# A nanobody against kinase-associated protein B

The target was kinase-associated protein B from Bacillales, possibly a single domain of it, and the binder was a nanobody (VHH).

Target sequence: MAELQVGEVVTGIYKTGKYIGEITEIRPQHYLVRVLAVIKHPMQGDLHSPKDADVLIFHERRALSFREQANIPKQMVKPFENEVPEYMESLKEAVAKMKTELAETASEWAEMSIKAMESLEKDYKF

Starting nanobody: EVQLLESGGGEVQPGGSLRLSCAASGSNFEFSLMSWYRQAPGKQREWVSTILDEEDIAYAESVKGRFTISRDNAKNTLYLQMSSLRAEDTAVYYCARLRFDWDSPGDEYYYWGQGTLVTVKP

Computed backbone of the complex, before any changes:
Amino acid sequence: MAELQVGEVVTGIYKTGKYIGEITEIRPQHYLVRVLAVIKHPMQGDLHSPKDADVLIFHERRALSFREQANIPKQMVKPFENEVPEYMESLKEAVAKMKTELAETASEWAEMSIKAMESLEKDYKF
Amino acid sequence: EVQLLESGGGEVQPGGSLRLSCAASGSNFEFSLMSWYRQAPGKQREWVSTILDEEDIAYAESVKGRFTISRDNAKNTLYLQMSSLRAEDTAVYYCARLRFDWDSPGDEYYYWGQGTLVTVKP
Repeated sequence: MAELQVGEVVTGIYKTGKYIGEITEIRPQHYLVRVLAVIKHPMQGDLHSPKDADVLIFHERRALSFREQANIPKQMVKPFENEVPEYMESLKEAVAKMKTELAETASEWAEMSIKAMESLEKDYKF
Repeated sequence: EVQLLESGGGEVQPGGSLRLSCAASGSNFEFSLMSWYRQAPGKQREWVSTILDEEDIAYAESVKGRFTISRDNAKNTLYLQMSSLRAEDTAVYYCARLRFDWDSPGDEYYYWGQGTLVTVKP
């Protein structure tokens, strides 16, 4: 209902990840949001959609980086009124939470997702 | 491959209730972003509600307080509980799931179901 304003601190869901950020631009159906912290790490791979008959590719997806901007549908953006955590600490917590949830999911996809998360941890330089 | 199958539509009196279901195939349903859309005759498809998890739910203003989105991850099923239905809620309701197309910059891609018709009698 109410239009949010540039400079407002918000949460936004971008694809399957959830972030804290600052609105930098108002567009007709989207806000442009600059990332400040990670609440939920995005989902990994899709075993059911191979590109080739020969090869199944399991995609790794990184969380949006600190200050990266994303075009987020307005309905997926909410005001955020709490203290914004430090980006790297928020990323560590989001990765740990996802790994815990994946460990509770007994599937081949979950096992491959955990391996992808472990690979991403190295790239994130924890 | 993701397939979505809606059910639960039908005819109902004003003020009545219906529960729509969407059975989803494919793995990793628990982490997927799911939505309901609707399209009334002669109108553009409009967003109704989106759920990522129980804490991340959003509704179109026109349905807030009357519609409830939920999901059952064990059954790979998305729900829309509709109450206090009005004539303007008459539409084909579509289930949508965000695609894993990581290469598409800036665009939201969805898999769509075939739709289920909800008719609220005058």

All structures and binding effects described here were computed, and however reasonable they seem, none was measured. Residues are numbered sequentially along each chain, not by an antibody scheme.

The starting design used all three binding loops. In CDR1, Asn28 and Phe31 lay against the target's Met43 and Trp109, and Phe31 also reached Leu102. In CDR2, Leu52 and Asp56 rested on target Ile13, while Asp53 formed a salt bridge with target Lys40, and Asp56 with both Lys18 and Lys40. In CDR3, Leu98 met target Lys15, Phe100 met Met43 and Asp46, and Trp102 met His59 and Arg61. The binder's Trp47 and Thr50 touched target Gln75 and Met76, respectively.

Each variant was made from the best design so far, called the working design, and compared with it.

## E108Y

The CDR3 mutation E108Y left predicted binding about the same. Glu108 had only grazed target Lys15, whereas tyrosine hydrogen-bonded to its backbone and lay against Pro73. The nanobody also shifted, gaining polar contacts but losing some CDR1 packing, so the effects may have cancelled. The starting design was retained.

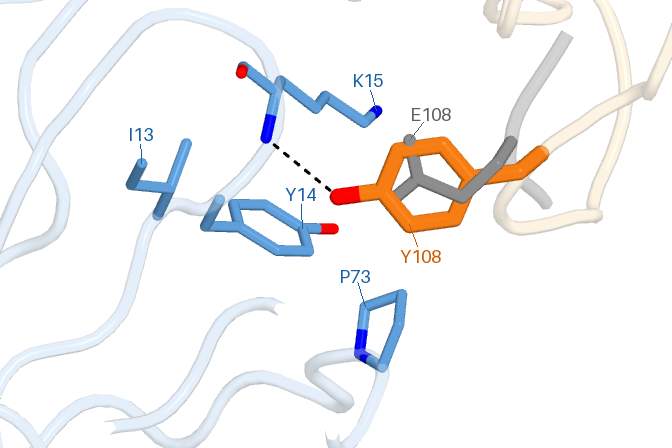
E108Y beside target Lys15 and Pro73, with the old side chain gray, the new one orange and target residues blue. The close-ups each come from a single predicted structure, whose polar contacts are dashed; the discussion ignores those that don't recur across predictions.

## D56R

With D56R in CDR2, the nanobody was predicted to bind more weakly. Aspartate had paired with target Lys18 and Lys40, which would probably repel arginine. The variant could not be placed reliably on the target and was dropped.

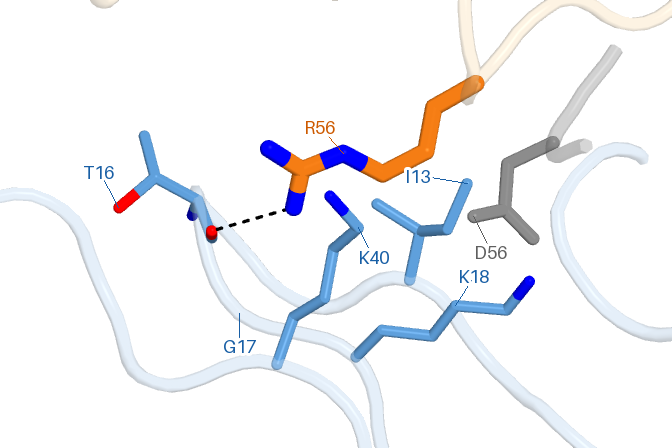
D56R with target Ile13, Lys18 and Lys40.

## S104D

S104D in CDR3 was predicted to improve binding and was carried forward. Neither residue made steady contact with the target. Elsewhere, binder Ala58 gained contact with target Gln75, and binder Ile57 lost a backbone hydrogen bond to Lys78. These changes did not explain the gain.

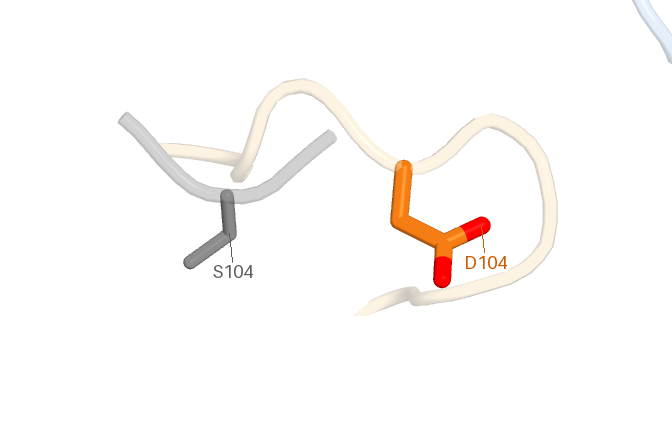
S104D, with the old binder laid onto the new pose and no target residue near enough to draw.

## Y111H

The Y111H variant scored level with the working design and was not kept. Tyr111 in CDR3 had hydrogen-bonded to target Asp46, while histidine found no lasting partner. That bond apparently contributed little, or was offset by new packing of binder Phe100 on target Thr16.

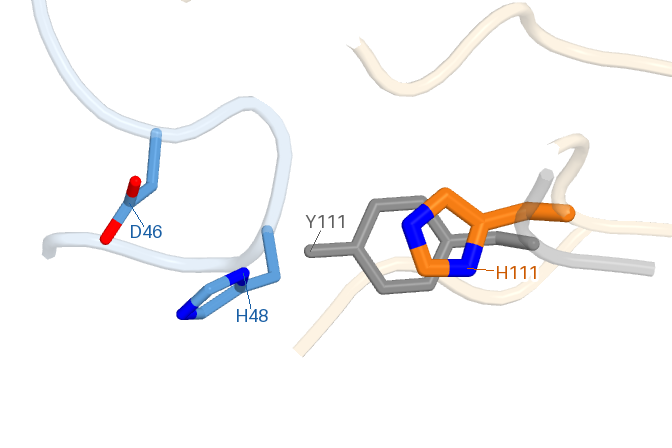
Y111H with target Asp46 and His48.

## E30R and W102G

Predicted affinity was higher with E30R and W102G together, and both entered the working design. In CDR1, Glu30 had only brushed target Thr105, whereas arginine lay against Glu101, bringing positive charge to an acidic stretch of helix. In CDR3, Trp102 no longer had a steady contact, and glycine made a backbone hydrogen bond to target Arg61. Binder Asp103 and Asp107 also gained salt bridges to Arg61 and Lys15, respectively. Neither mutation could be credited alone.

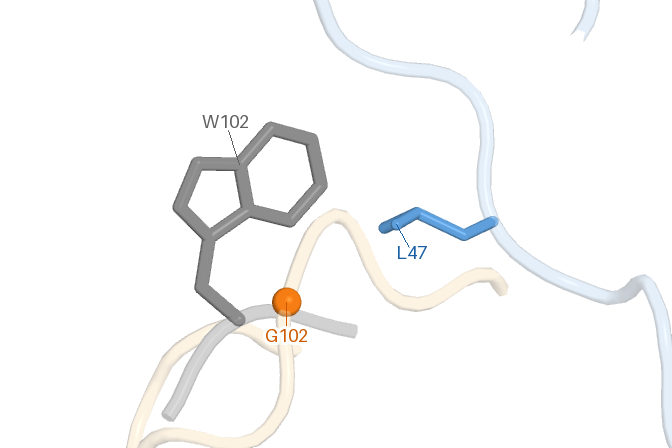
W102G with target Leu47.

## D56R and I57D

Combining D56R and I57D in CDR2 greatly reduced predicted binding, and the pair was discarded. Asp56 had bridged to target Lys18 and Lys40, and the Ile57 backbone had bonded to Lys78. No dependable placement emerged for the variant. Charge reversal at position 56 probably contributed, although the role of I57D was not isolated.

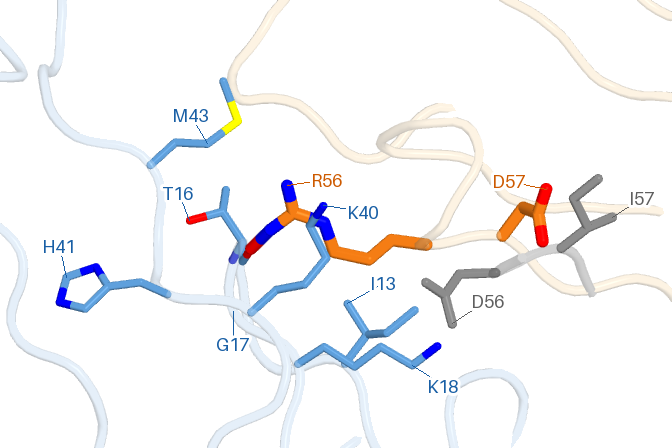
D56R and I57D with target Ile13, Lys18 and Lys40.

## R30K and L33N

The CDR1 pair R30K and L33N scored below the working design and was set aside. Lysine kept the positive charge but scarcely reached target Glu101, where arginine had packed. Leu33 had lightly touched target Ile13 and Thr16, while asparagine bonded to the Lys15 backbone. Either mutation could have been responsible.

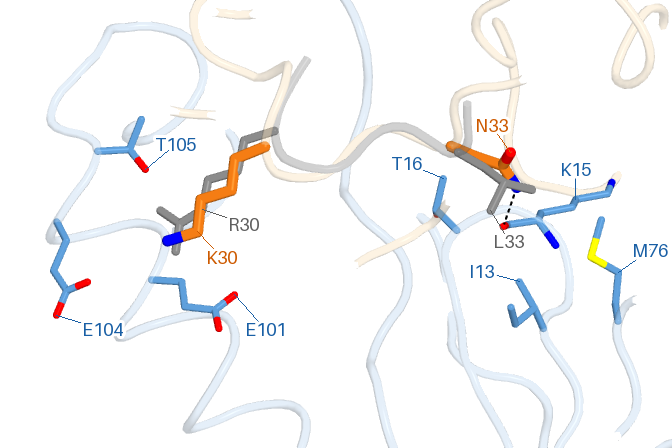
R30K and L33N with target Ile13, Lys15, Thr16 and Glu101.

## S32R

S32R in CDR1 was predicted to impair binding severely, so serine stayed. It had made only glancing contact with target Met43. Arginine pressed against Met43, formed a salt bridge with Asp46 and hydrogen-bonded to His48. However, binder Asn28 lost its packing on Met43, and Phe31 its packing on Met98. The long side chain may have disturbed neighbours that mattered more than its own contacts.

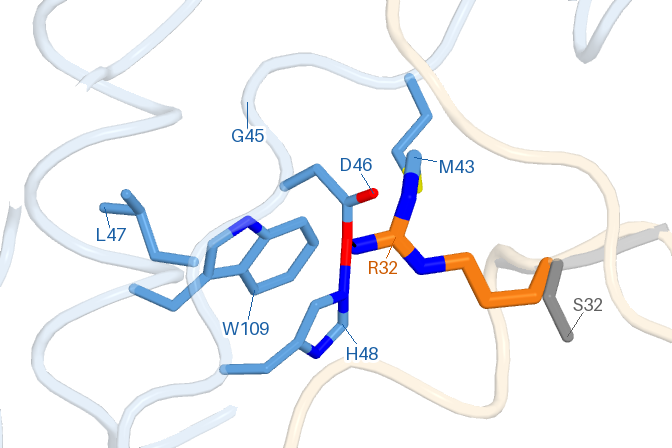
S32R with target Met43, Asp46 and His48.

## D56K

Predicted affinity was far lower with D56K, which was rejected. The model gave no trustworthy arrangement of the complex. Like arginine, lysine replaced the acidic partner of target Lys18 and Lys40 with a positive charge, presumably turning attraction into repulsion.

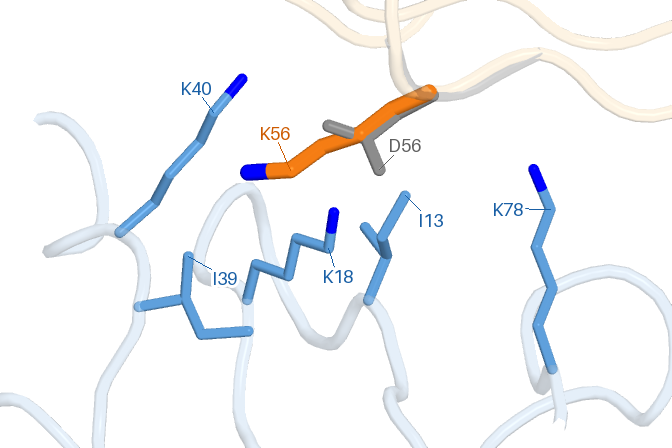
D56K laid onto the earlier design's pose, with target Ile13, Lys18 and Lys40.

## D53Q

D53Q in CDR2 made little difference to predicted binding and was not adopted. The salt bridge to target Lys40 became a hydrogen bond, while other contacts came and went. A neutral polar side chain seemed sufficient here.

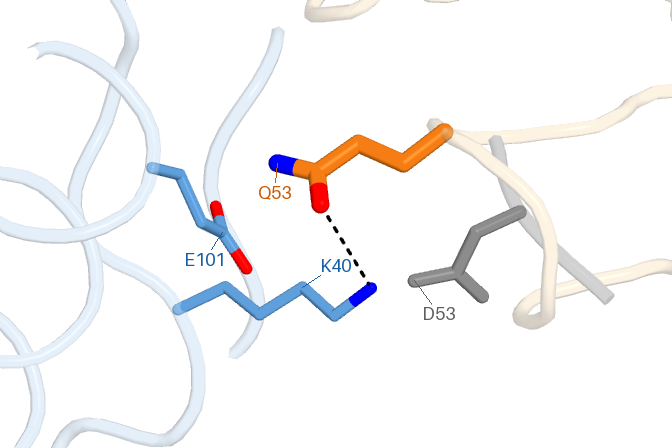
D53Q with target Lys40 and Glu101.

## N28F

The CDR1 variant N28F was predicted to bind more weakly and was dropped. Phenylalanine lay against target Met43 and Trp109, as asparagine had, but binder Phe31 lost contact with Met98 and binder Asp107 lost its bridge to Lys15. Although these neighbours were hydrophobic, the ring may have been too bulky for the loop to settle well.

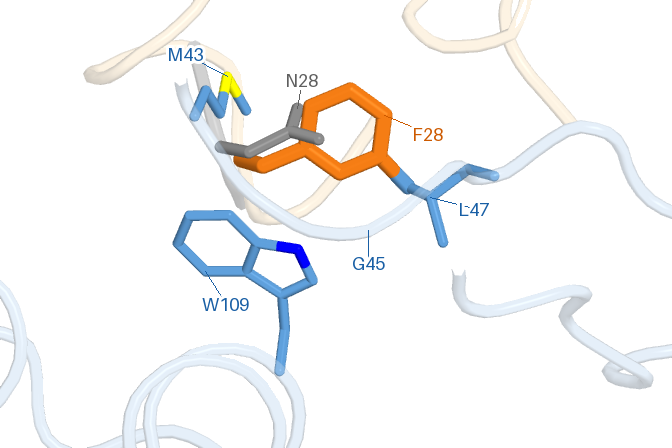
N28F with target Met43 and Trp109.

## R97S

R97S, at the base of CDR3, reduced predicted binding and was not retained. Arginine had merely skimmed target Met43, and serine made no stable contact. Binder Phe31 and Asp107 again parted from target Met98 and Lys15, suggesting that Arg97 helped indirectly by supporting the loops.

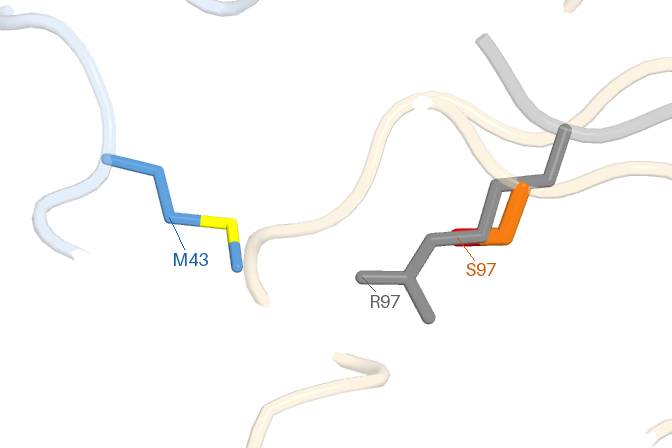
R97S with target Met43.

## D56Y

The D56Y variant scored far below the working design, and aspartate remained. Tyrosine lay against target Ile13, Met76 and Lys78 and hydrogen-bonded to the backbone from Gln75 to Val77, but the bridges to Lys18 and Lys40 were gone. That a neutral replacement also fared poorly suggested that the negative charge itself mattered.

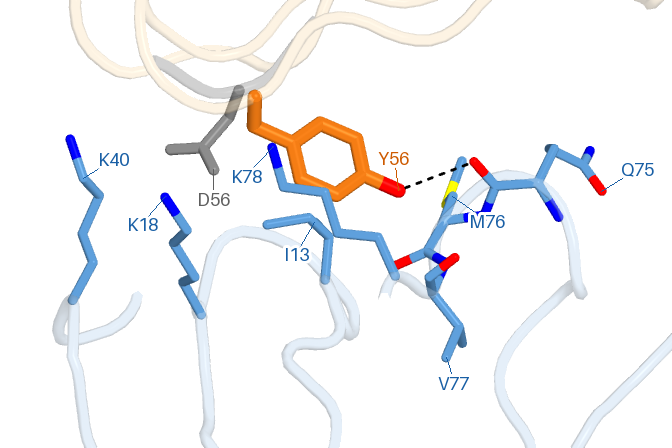
D56Y with target Ile13, Lys18, Lys40, Met76 and Lys78.

## N28G

With N28G, the nanobody was predicted to bind more tightly, and this became the working design. Glycine hardly touched target Met43 and Trp109, where asparagine had packed, but binder Ser27 now settled against Trp109. Binder Leu52 and Leu98 gained contacts with Thr16 and Lys15, respectively, although Asp56 lost its bridge to Lys40 and CDR3 lost polar links to Arg61. A small, flexible residue may have let CDR1 fit better, consistent with the result for phenylalanine.

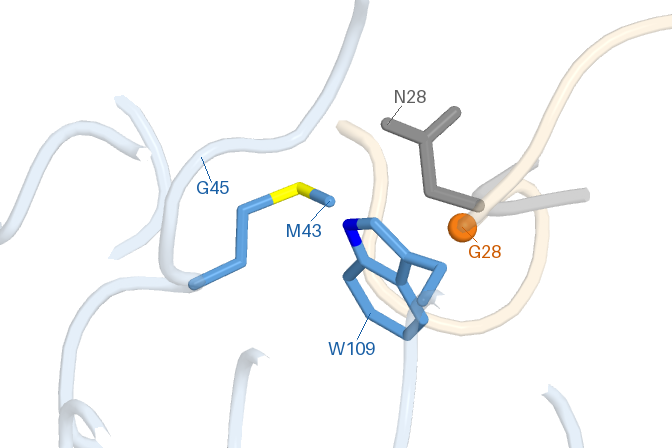
N28G with target Met43, Gly45 and Trp109.

## P105D

Predicted binding was essentially unchanged by P105D in CDR3, which was left out. Neither residue held a steady contact with the target, which may explain the tolerance, though binder Phe100 gained contact with target Met43.

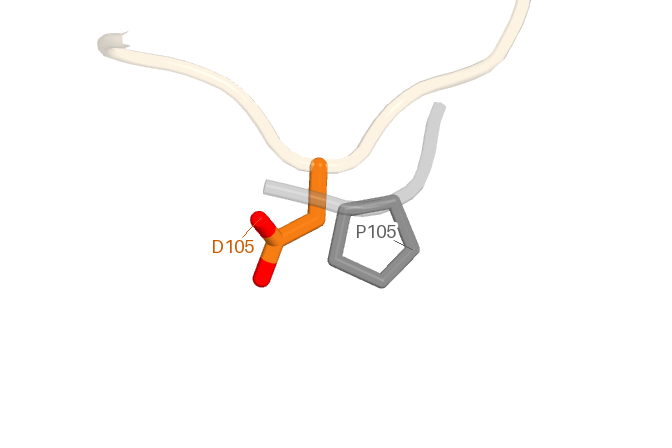
P105D, with no target residue near enough to draw.

## F31L

F31L in CDR1 sharply lowered predicted affinity and was discarded. Phenylalanine had contacted target Met43, Met98, Glu101, Leu102 and Trp109. Leucine kept Met43 and Trp109 and touched Gly45, but lost the rest. The nanobody shifted, and its Ser27 and Arg30 left Trp109 and Glu101. This largely hydrophobic patch appeared to need the reach of the aromatic ring.

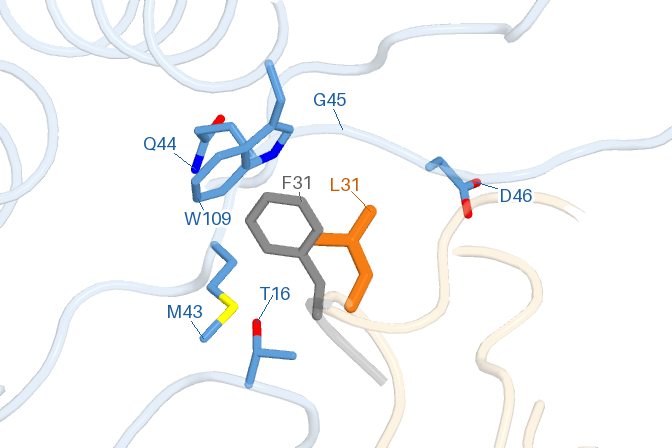
F31L, with the old binder laid onto the new pose, beside target Met43, Gly45 and Trp109.

## F100P

The CDR3 variant F100P scored about the same as the working design and was not taken further. Phenylalanine had rested on target His59 and Arg61, whereas proline lay against Asp46 and made a backbone hydrogen bond to Arg61. One set of contacts apparently substituted for the other.

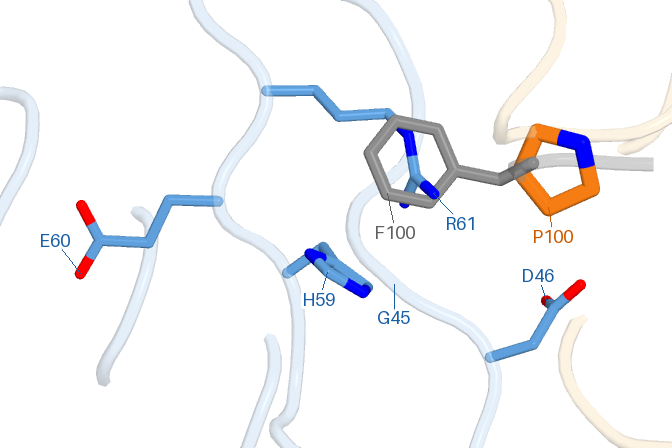
F100P with target Asp46, His59 and Arg61.

## G28Y and D56F

Together, G28Y and D56F were predicted to impair binding greatly, and neither was kept. Tyr28 lay on target Met43, Leu47 and Trp109. Phe56 kept contact with target Ile13 and Lys18 and added Met76 and Lys78, but could not form the Lys18 salt bridge. The nanobody shifted, and its Ser27 left Trp109. Both added bulk at position 28 and lost charge at 56 were plausible causes, but their shares could not be separated.

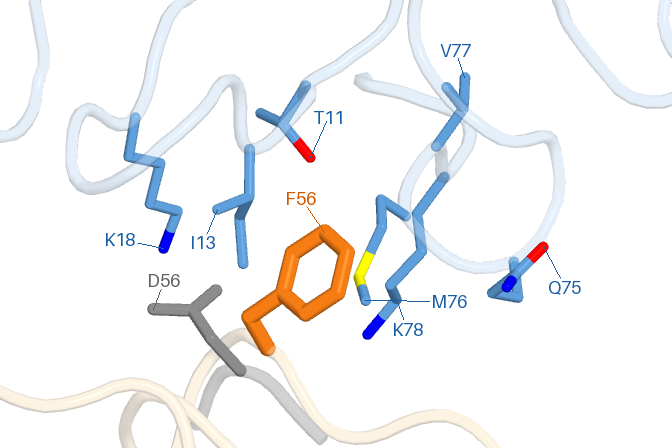
D56F with target Ile13, Lys18, Met76 and Lys78.

## The resulting design

The best design carried N28G, E30R, W102G and S104D. It scored far above the start, and its interface was predicted with confidence.

Final nanobody: EVQLLESGGGEVQPGGSLRLSCAASGSGFRFSLMSWYRQAPGKQREWVSTILDEEDIAYAESVKGRFTISRDNAKNTLYLQMSSLRAEDTAVYYCARLRFDGDDPGDEYYYWGQGTLVTVKP

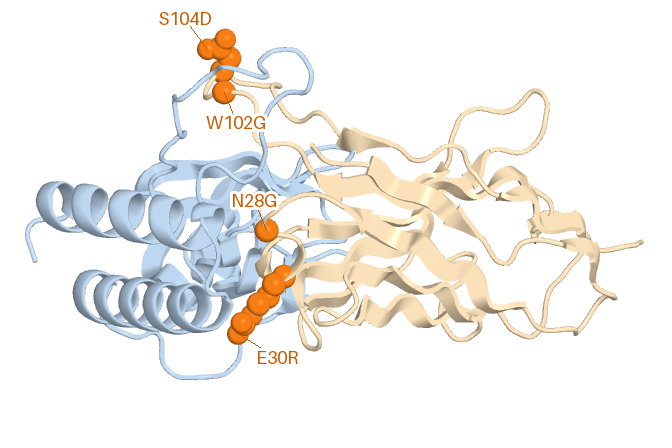
The whole final complex, with the target pale blue, the binder pale orange and side chains that differ from the start as orange spheres.

The predictions favored two anchors on the binder: aromatic Phe31 against the target's Met43, Met98, Leu102 and Trp109, and acidic Asp56 resting on Ile13 and paired with Lys18. Around Phe31, they preferred glycine at 28, serine at 32 and a retained Arg97. Arg30 met target Glu101 and formed a salt bridge with Glu104, although its benefit was seen only alongside Gly102. Asp104 was favored without an evident contact, while positions 53, 100, 105, 108 and 111 tolerated the substitutions tried.

The changes to avoid, by these predictions, were a basic or aromatic residue at 56, leucine in place of the ring at 31, and bulky side chains at 28 or 32, even when they brought new contacts of their own.